Substitutions in a nanobody against a Thermoprotei 4Fe-4S domain-containing protein

Target sequence: MKAGIVNDFKIRVTSSKCPLPRFSITIEALSPEPLGDAVKILAFKFPPSKAIYSQEQRAVTLRIFDRMIGIYENGLITFCAENLEEAKNLLKKIVKIIREAQKEAIVKGVPDIRELEKWSKLNPLELYNYLPKANCGKCGEKTCIAFAAKVLSGEKKLEDCNLLRENKYSNLVKKMIEKYGNRIVEALGWKKITY

Starting nanobody: QVQLVESGGGLVQAGGSLRLACIASGRTSSLRAMAWFRQAPGKEREFVAAISLSFDLTYYGESVKGRFTISRDNAKNTVYLQMNRLKPEDTAVYFCAAVDKYGTNLRTESFYSFWGQGTQVTVSS

This is the structural model for those sequences.
Amino acid sequence: MKAGIVNDFKIRVTSSKCPLPRFSITIEALSPEPLGDAVKILAFKFPPSKAIYSQEQRAVTLRIFDRMIGIYENGLITFCAENLEEAKNLLKKIVKIIREAQKEAIVKGVPDIRELEKWSKLNPLELYNYLPKANCGKCGEKTCIAFAAKVLSGEKKLEDCNLLRENKYSNLVKKMIEKYGNRIVEALGWKKITY
Amino acid sequence: QVQLVESGGGLVQAGGSLRLACIASGRTSSLRAMAWFRQAPGKEREFVAAISLSFDLTYYGESVKGRFTISRDNAKNTVYLQMNRLKPEDTAVYFCAAVDKYGTNLRTESFYSFWGQGTQVTVSS
Repeated sequence: MKAGIVNDFKIRVTSSKCPLPRFSITIEALSPEPLGDAVKILAFKFPPSKAIYSQEQRAVTLRIFDRMIGIYENGLITFCAENLEEAKNLLKKIVKIIREAQKEAIVKGVPDIRELEKWSKLNPLELYNYLPKANCGKCGEKTCIAFAAKVLSGEKKLEDCNLLRENKYSNLVKKMIEKYGNRIVEALGWKKITY
Repeated sequence: QVQLVESGGGLVQAGGSLRLACIASGRTSSLRAMAWFRQAPGKEREFVAAISLSFDLTYYGESVKGRFTISRDNAKNTVYLQMNRLKPEDTAVYFCAAVDKYGTNLRTESFYSFWGQGTQVTVSS
């Protein structure tokens, strides 16, 4: 059983097999302190298709770095890796993401279960209701429904729609914020405008 | 497919000590946590102690904190419950439980998938 420490997180290799052949080892890591409710913030730092929070497990599952990464409120982190060197490097990146979420929790508070549910259920058709539907192509997508799909996959930001930034369409964003709140609309890639 | 067999139960005087063992067999490499629960006659099954196998994190029921210690022997797929300063109220059938999934609800009976037959512990006054 191989062990180590990365950024104060304990890391070890387990005997469990990974489902993908290129990943030869399963990694368990442990934070020195429980991570708590800050884990919920991780669900909003990635597209809804790539981050799922489970209230039952009190954990988020991230589909990043070509694998599934489990991050638990008690401080446990699980993922597959090719070898221990890659695992340590990957864990450094994961710890940085966790630290950013912990800072956000202090500044903005933690999301509640209703915000998590709205985020997880958001689909392209729901988002499309708040787009101009002009199909102008200026964002690089042929249709606004295709743009909505790309925003939810993380390939586009909501602000990439030039029409949404115009006064004619300002009510659409206002209604989106009324429905989903600032956290979700910002997670979709909308920036705040000064003035 | 995991089988759990408890041993070490018996009769002991109040104030005494007893050590229970739970031996796991079958597909034990997939196990993530093991626990002890107990059931006294006419009562619901009660959480006693658990150990997360990832980093040997331990959890205790309030009535046994400071008196009971859960531990494991990695080489033997065995989890122990050392019970010290036993009281008549500790009289129960003690069950070993195990689970092959990650989670934080280690105190919850429904979290565990595999159960032993139980071993009787009787504490005389």

The site on this Thermoprotei protein is a face of strands, including R12, E28, L30, Y72, L76 and T78, bordered by loops carrying S16, K17, Q57 and N74. The nanobody, or binder, meets it with all three CDR loops. Numbering is sequential along each chain, with no antibody scheme. Every structure and binding effect here is calculated, not measured.

Each round modifies the running best, initially the starting nanobody. What does Y102→F do in CDR3, where the tyrosine hydrogen-bonds to target E28 and packs against E28, Y72, L76 and T78?

Result: Predicted affinity is much lower, and the binder cannot be placed reliably. Only the hydroxyl is removed, so its bond to E28 probably anchors this pose.

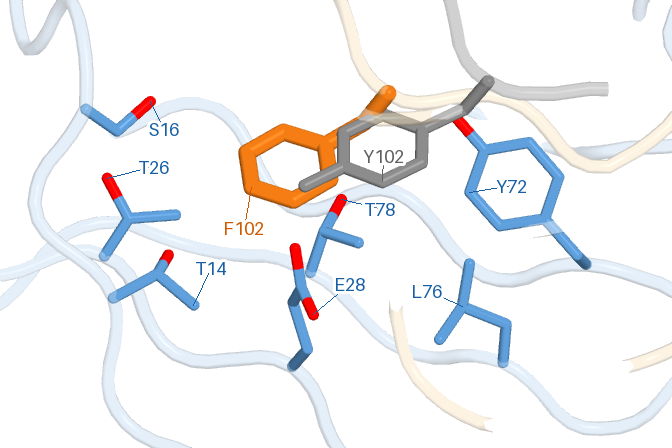
Y102→F near target E28, Y72, L76 and T78, with the old side chain gray, the new one orange and target residues blue. Here and below, any dashes link polar atoms that lie close in one sampled model; the text follows the consensus of the predictions, so the two can differ.

CDR3's T104 rests against target Y72 and N74. How does T104→Y fare?

Result: The calculation disfavors it and leaves the pose uncertain. A large ring may not fit in threonine's place.

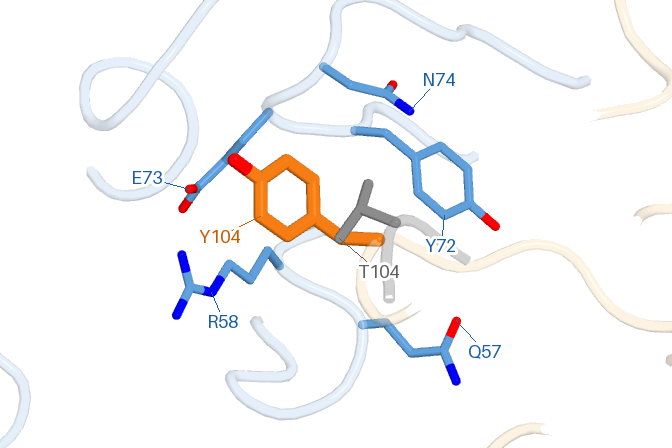
T104→Y near target Q57, Y72 and N74.

Can Y102→N stand in for the tyrosine lying against target E28, Y72, L76 and T78?

Result: It is predicted to impair binding, with no dependable pose. Asparagine can hydrogen-bond, but is probably too short to reach E28 as tyrosine does.

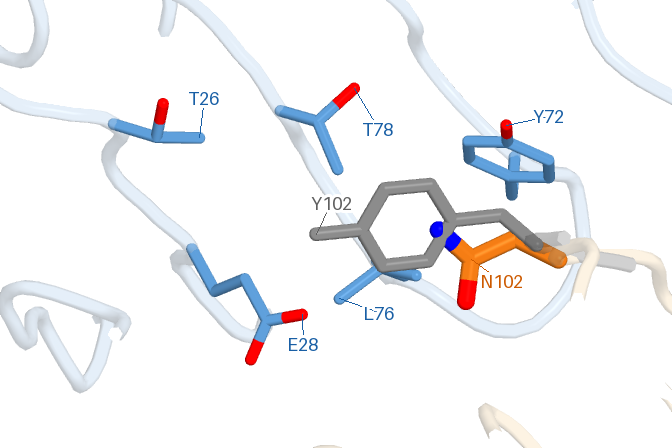
Y102→N near target E28, Y72 and T78.

In CDR2, F55 contacts target K10, R12, E28, A29, L30 and L76. What follows from F55→Q?

Result: The substitution is predicted to destabilize the complex severely, and no clear pose emerges. Flexible, polar glutamine likely cannot replace a ring covering the leucines and the nonpolar stems of the charged residues.

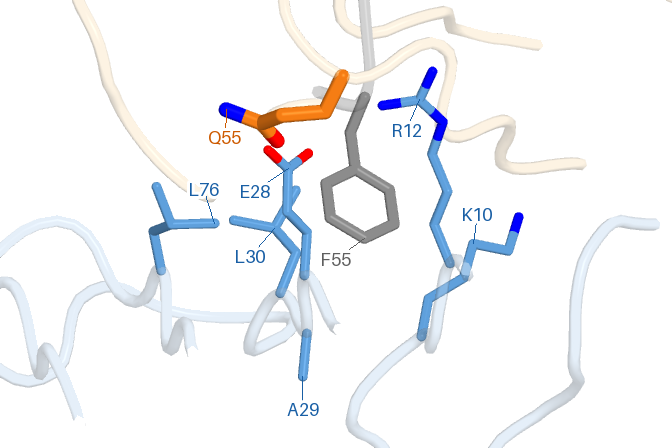
F55→Q near target K10, R12, L30 and L76.

Neighboring S54 hydrogen-bonds to target E28 and, through its backbone, to R12. What about S54→P?

Result: Predicted affinity falls sharply, and the placement becomes unreliable. Proline lacks a hydroxyl and restricts the backbone, which could disturb both bonds.

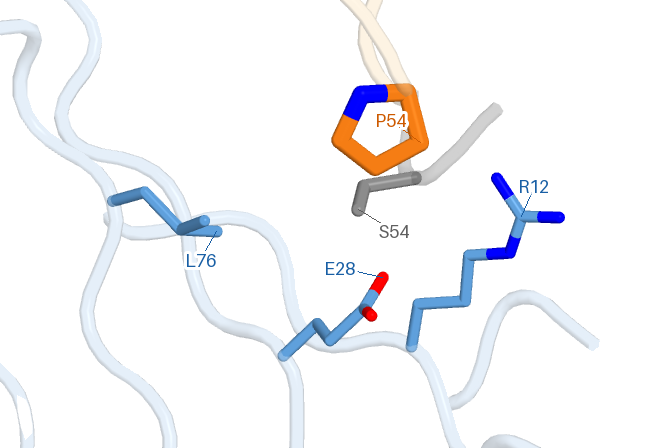
S54→P near target R12 and E28.

How does S54→Y compare with the serine that bonds to target R12 and E28?

Result: It is disfavored by the calculation, without a trustworthy pose. Tyrosine holds its hydroxyl much farther out, suggesting that the position needs a small donor.

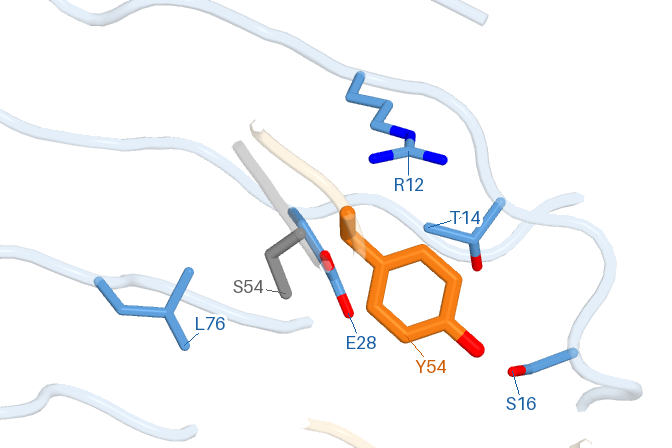
S54→Y near target R12, T14 and E28.

S52, also in CDR2, has no consistent contact with the target. What does S52→N change?

Result: It is predicted to improve binding greatly, giving a new running best. N52 hydrogen-bonds to target E28, probably thanks to its longer reach, and the pose shifts. Binder R32 gains a salt bridge to E28, while binder S54 and L57 pack against target E28 and L76, respectively. Binder Y102 leaves E28 and Y72.

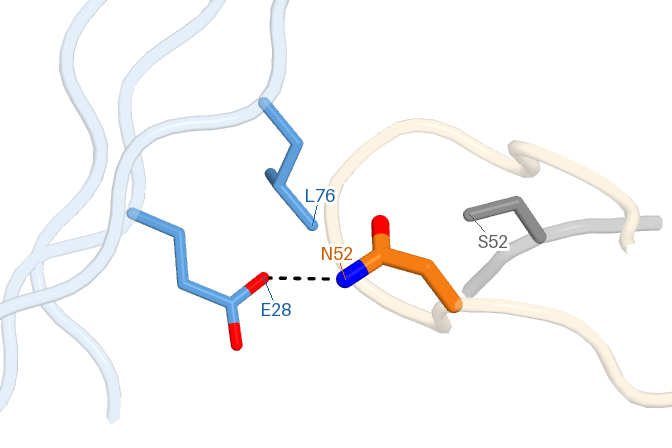
S52→N near target E28 and L76.

Binder S29 grazes target S15, and N52 bonds to E28. Binder Y102 now lies among target P19, T26, M68, T78, F79 and C80, bonding to the backbones of K17, M68, I69 and T78. What does S29→R/N52→Q/Y102→H do?

Result: The calculation strongly disfavors the combination and finds no reliable pose. Glutamine might overshoot E28, but no single substitution can be blamed.

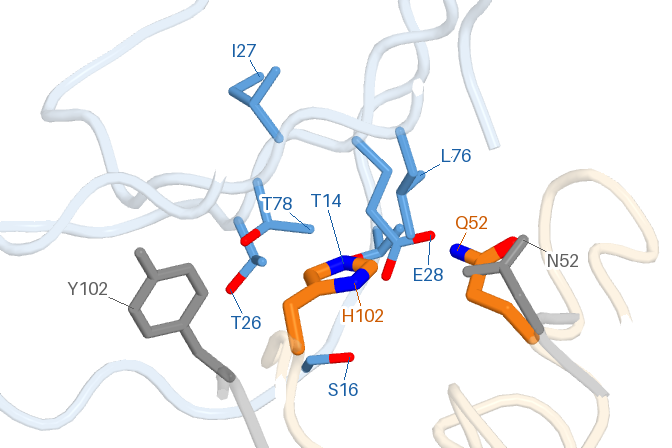
N52→Q and Y102→H laid onto the earlier pose, near target T26, E28 and T78.

And Y102→A alone, trimming the ring that reaches from target P19 to C80?

Result: Predicted affinity is higher, and this becomes the running best. A102 packs only against target T78, while binder R32 gains contact with target T14 and binder T104 with target A59. Salt bridges from binder E62 to target R58 and binder D100 to target K17 disappear. Such losses make the gain hard to explain; perhaps the ring, useful in the starting pose, crowds the shifted one.

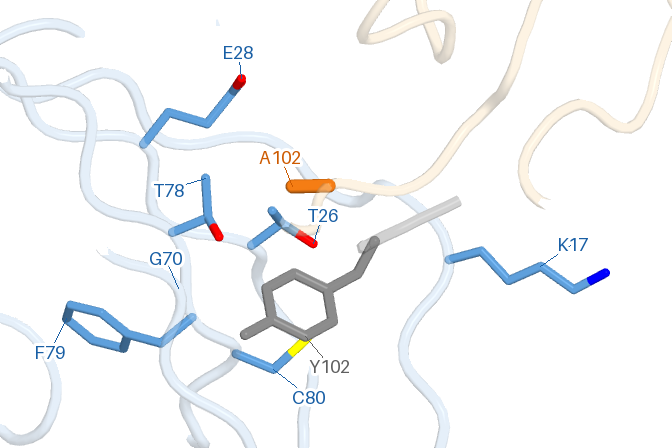
Y102→A near target K17, T26 and T78.

CDR1's R32 touches target T14, hydrogen-bonds to S16 and forms a salt bridge with E28. How does R32→Y fare?

Result: It is predicted to destabilize the complex. Y32 packs against target S16 and E28 and bonds to E28 and T78. Binder D100 regains its salt bridge, but A102 loses target T78. The contacts offer no clear cause, since gains accompany the losses.

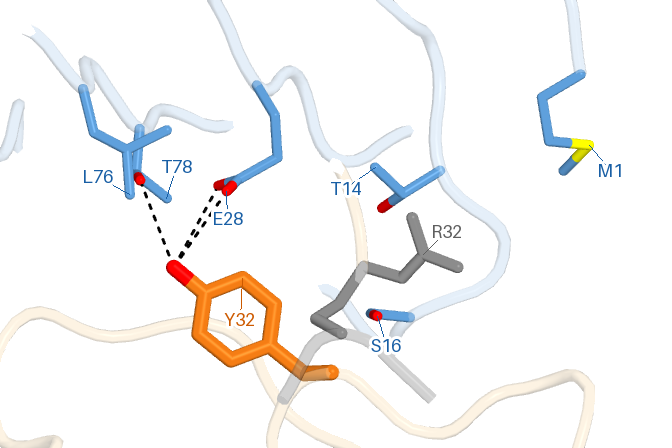
R32→Y near target S16, E28 and T78.

In CDR3, G103 makes a backbone hydrogen bond to target Y72. What is the effect of G103→P?

Result: Predicted affinity drops steeply. P103 sits against target E28, and binder T104 takes over the bond to Y72. Binder R32 loses its salt bridge to E28, and S54 its packing there. Proline, rigid and lacking a backbone NH, probably reshapes the loop and intrudes on E28's partners.

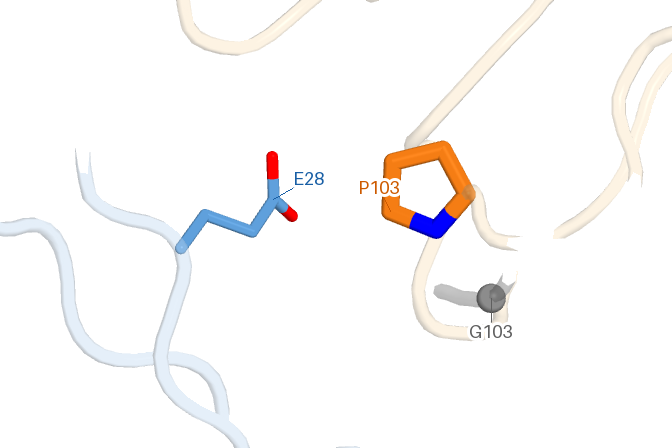
G103→P near target E28, with the old binder laid onto the new pose.

Binder S30 bonds through its backbone to target S16, and R32 engages T14, S16 and E28. CDR3's L106 packs against target Y72 and makes a backbone bond to Q57. What comes of S30→T/R32→G/L106→I?

Result: Predicted affinity is essentially unchanged, so the running best stays. T30 keeps its bond, G32 only brushes target S16, and I106 adds a backbone bond to Y72. Binder Y59 gains target N74, and D100 pairs with K17. These gains may offset the lost arginine, which appears replaceable.

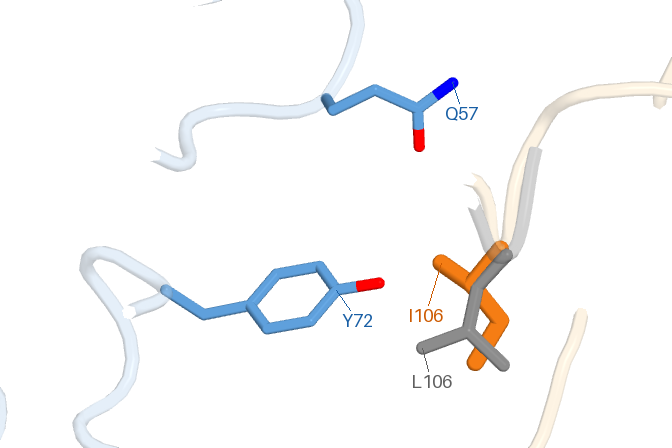
L106→I near target Q57 and Y72.

What about R32→Y/K101→Q/L106→T? Binder R32 again starts against target T14, S16 and E28, K101 against K17, and L106 against Q57 and Y72.

Result: The calculation favors the trio, which is carried forward. Y32 packs against target E28 and T78, and Q101 lightly touches S16, K17 and P19. T106 keeps the backbone bond to target Q57 and hydrogen-bonds to Y72. Binder L57 gains target N74, and D100 pairs with K17. Removing a positive charge beside K17 and offering Y72 a hydroxyl may both help. R32→Y was disfavored alone, so the gain seems to need at least one of its companions.

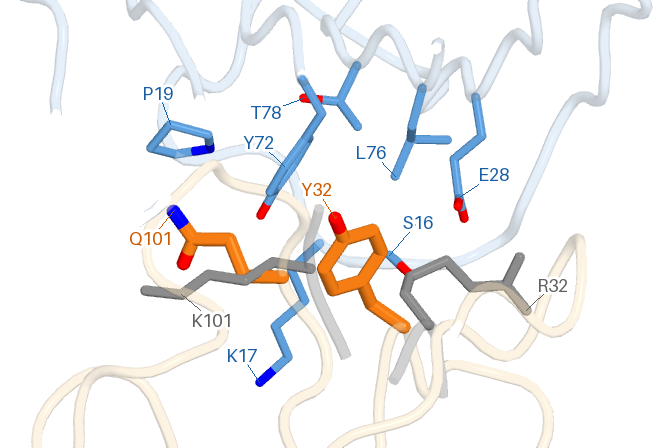
R32→Y and K101→Q near target K17, P19, E28 and T78.

With T106 bonded to target Q57 and Y72, what does T106→P do?

Result: It is predicted to impair binding. P106 packs against Y72 but makes neither hydrogen bond, the likely cost. Binder L57 also loses target N74, and new bonds from binder Y32 to target E28 and T78 apparently do not compensate.

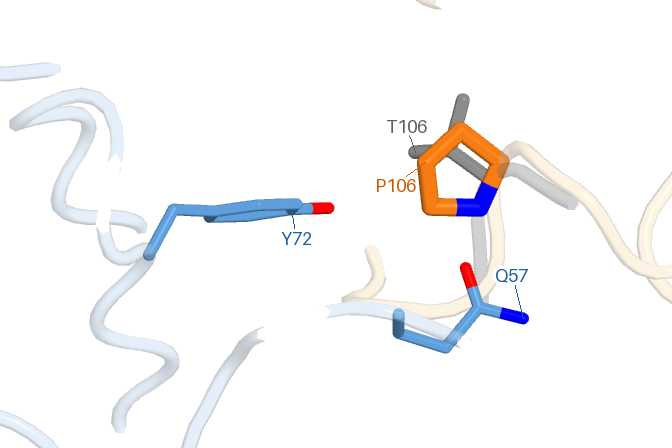
T106→P near target Q57 and Y72.

Binder L57, in CDR2, nestles against target L30, N74 and L76. How does L57→Q compare?

Result: Predicted affinity is far lower, and the pose is left in doubt. A polar amide probably suits the two target leucines poorly.

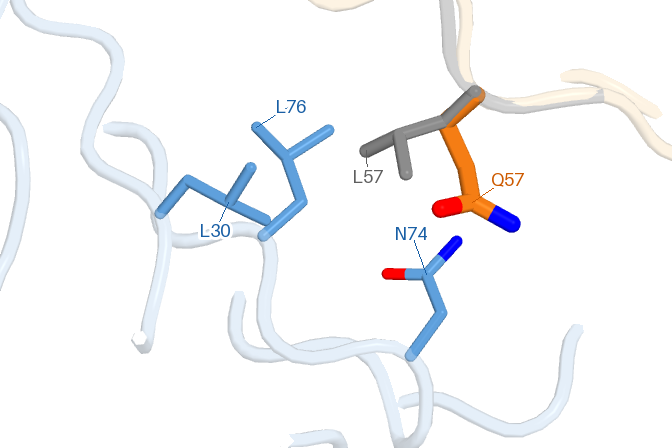
L57→Q laid onto the earlier pose, near target L30, N74 and L76.

Binder S29 and S30 make backbone bonds to target S15 and S16, while F55 covers the patch around R12, L30 and L76. What follows from S29→D/S30→N/F55→D?

Result: The set is predicted to destabilize the complex greatly, with no credible placement. Losing the ring and putting an acid near target E28 is a plausible cause, consistent with F55→Q, though the serine substitutions may contribute.

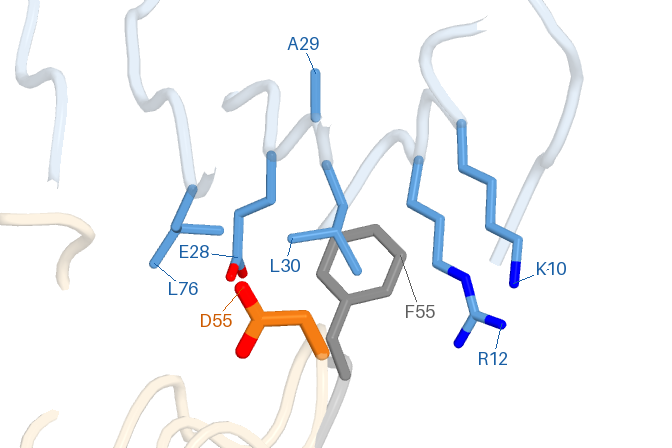
F55→D laid onto the earlier pose, near target R12, E28, L30 and L76.

Binder T104 now packs against target A59, G70 and Y72 and hydrogen-bonds to T61. What happens with T104→W?

Result: The calculation heavily disfavors it. W104 spreads across target T61, M68, G70, Y72 and T78 and makes a backbone bond to Y72, but the T61 bond goes. Binder Y32 and A102 lose target T78, and L57 loses N74. As with T104→Y, bulk seems to be the problem, here displacing neighboring contacts.

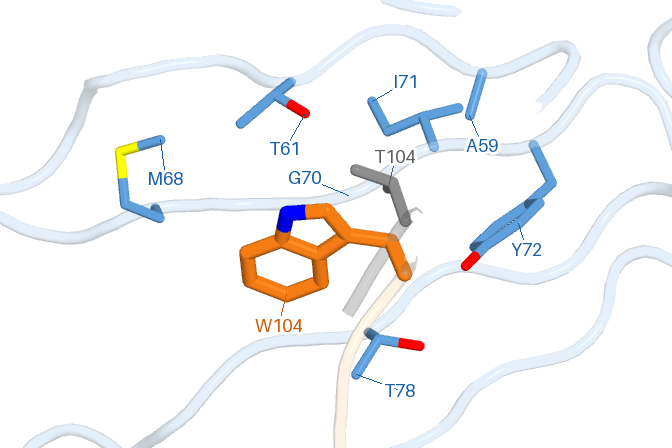
T104→W near target T61, M68, Y72 and T78.

CDR3's D100 meets target K17 through packing, a salt bridge and a backbone-to-backbone hydrogen bond. What does D100→Y do?

Result: It is predicted to impair binding markedly. Y100 only skims target S16 and K17, and binder L57 loses N74, although Q101 gains P19. The neutral ring cannot pair with lysine's charge, and the backbone bond goes too, which likely loosens this edge of the interface.

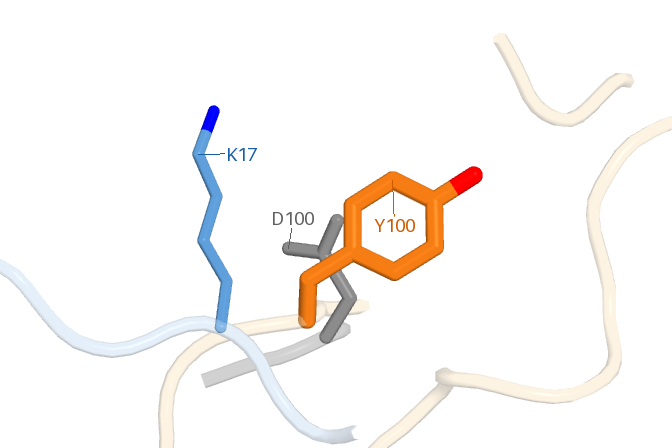
D100→Y near target K17.

The best design overall carries R32→Y/S52→N/K101→Q/Y102→A/L106→T. Its modelled interface is confident, and its predicted affinity is much higher than the starting nanobody's.

Final nanobody: QVQLVESGGGLVQAGGSLRLACIASGRTSSLYAMAWFRQAPGKEREFVAAINLSFDLTYYGESVKGRFTISRDNAKNTVYLQMNRLKPEDTAVYFCAAVDQAGTNTRTESFYSFWGQGTQVTVSS

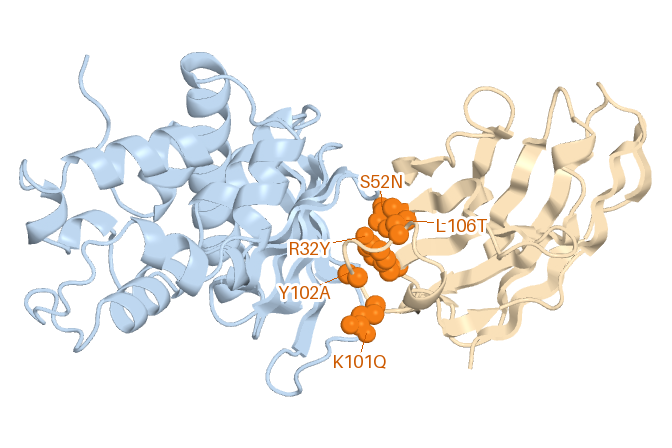
The final complex, with the target pale blue, the binder pale orange and side chains that differ from the start as orange spheres.

What does this target want from a binder? The predictions favor compact hydrogen-bond donors at target E28, supplied by binder N52 and S54. Beside them, the patch around target L30 and L76 suits an aromatic ring at binder position 55 and a nonpolar side chain at 57. Target K17 is best met by an acid at binder position 100. The region around target Q57, T61 and Y72 suits a flexible G103 and small, hydroxyl-bearing T104 and T106 in CDR3.

Other preferences depend on context. Binder position 102 favors tyrosine in the starting pose but alanine after the shift, and tyrosine at 32 is favored only alongside Q101 and T106. The predictions argue against proline at binder positions 54, 103 and 106, large rings at 54, 100 and 104, and polar replacements at 55 and 57.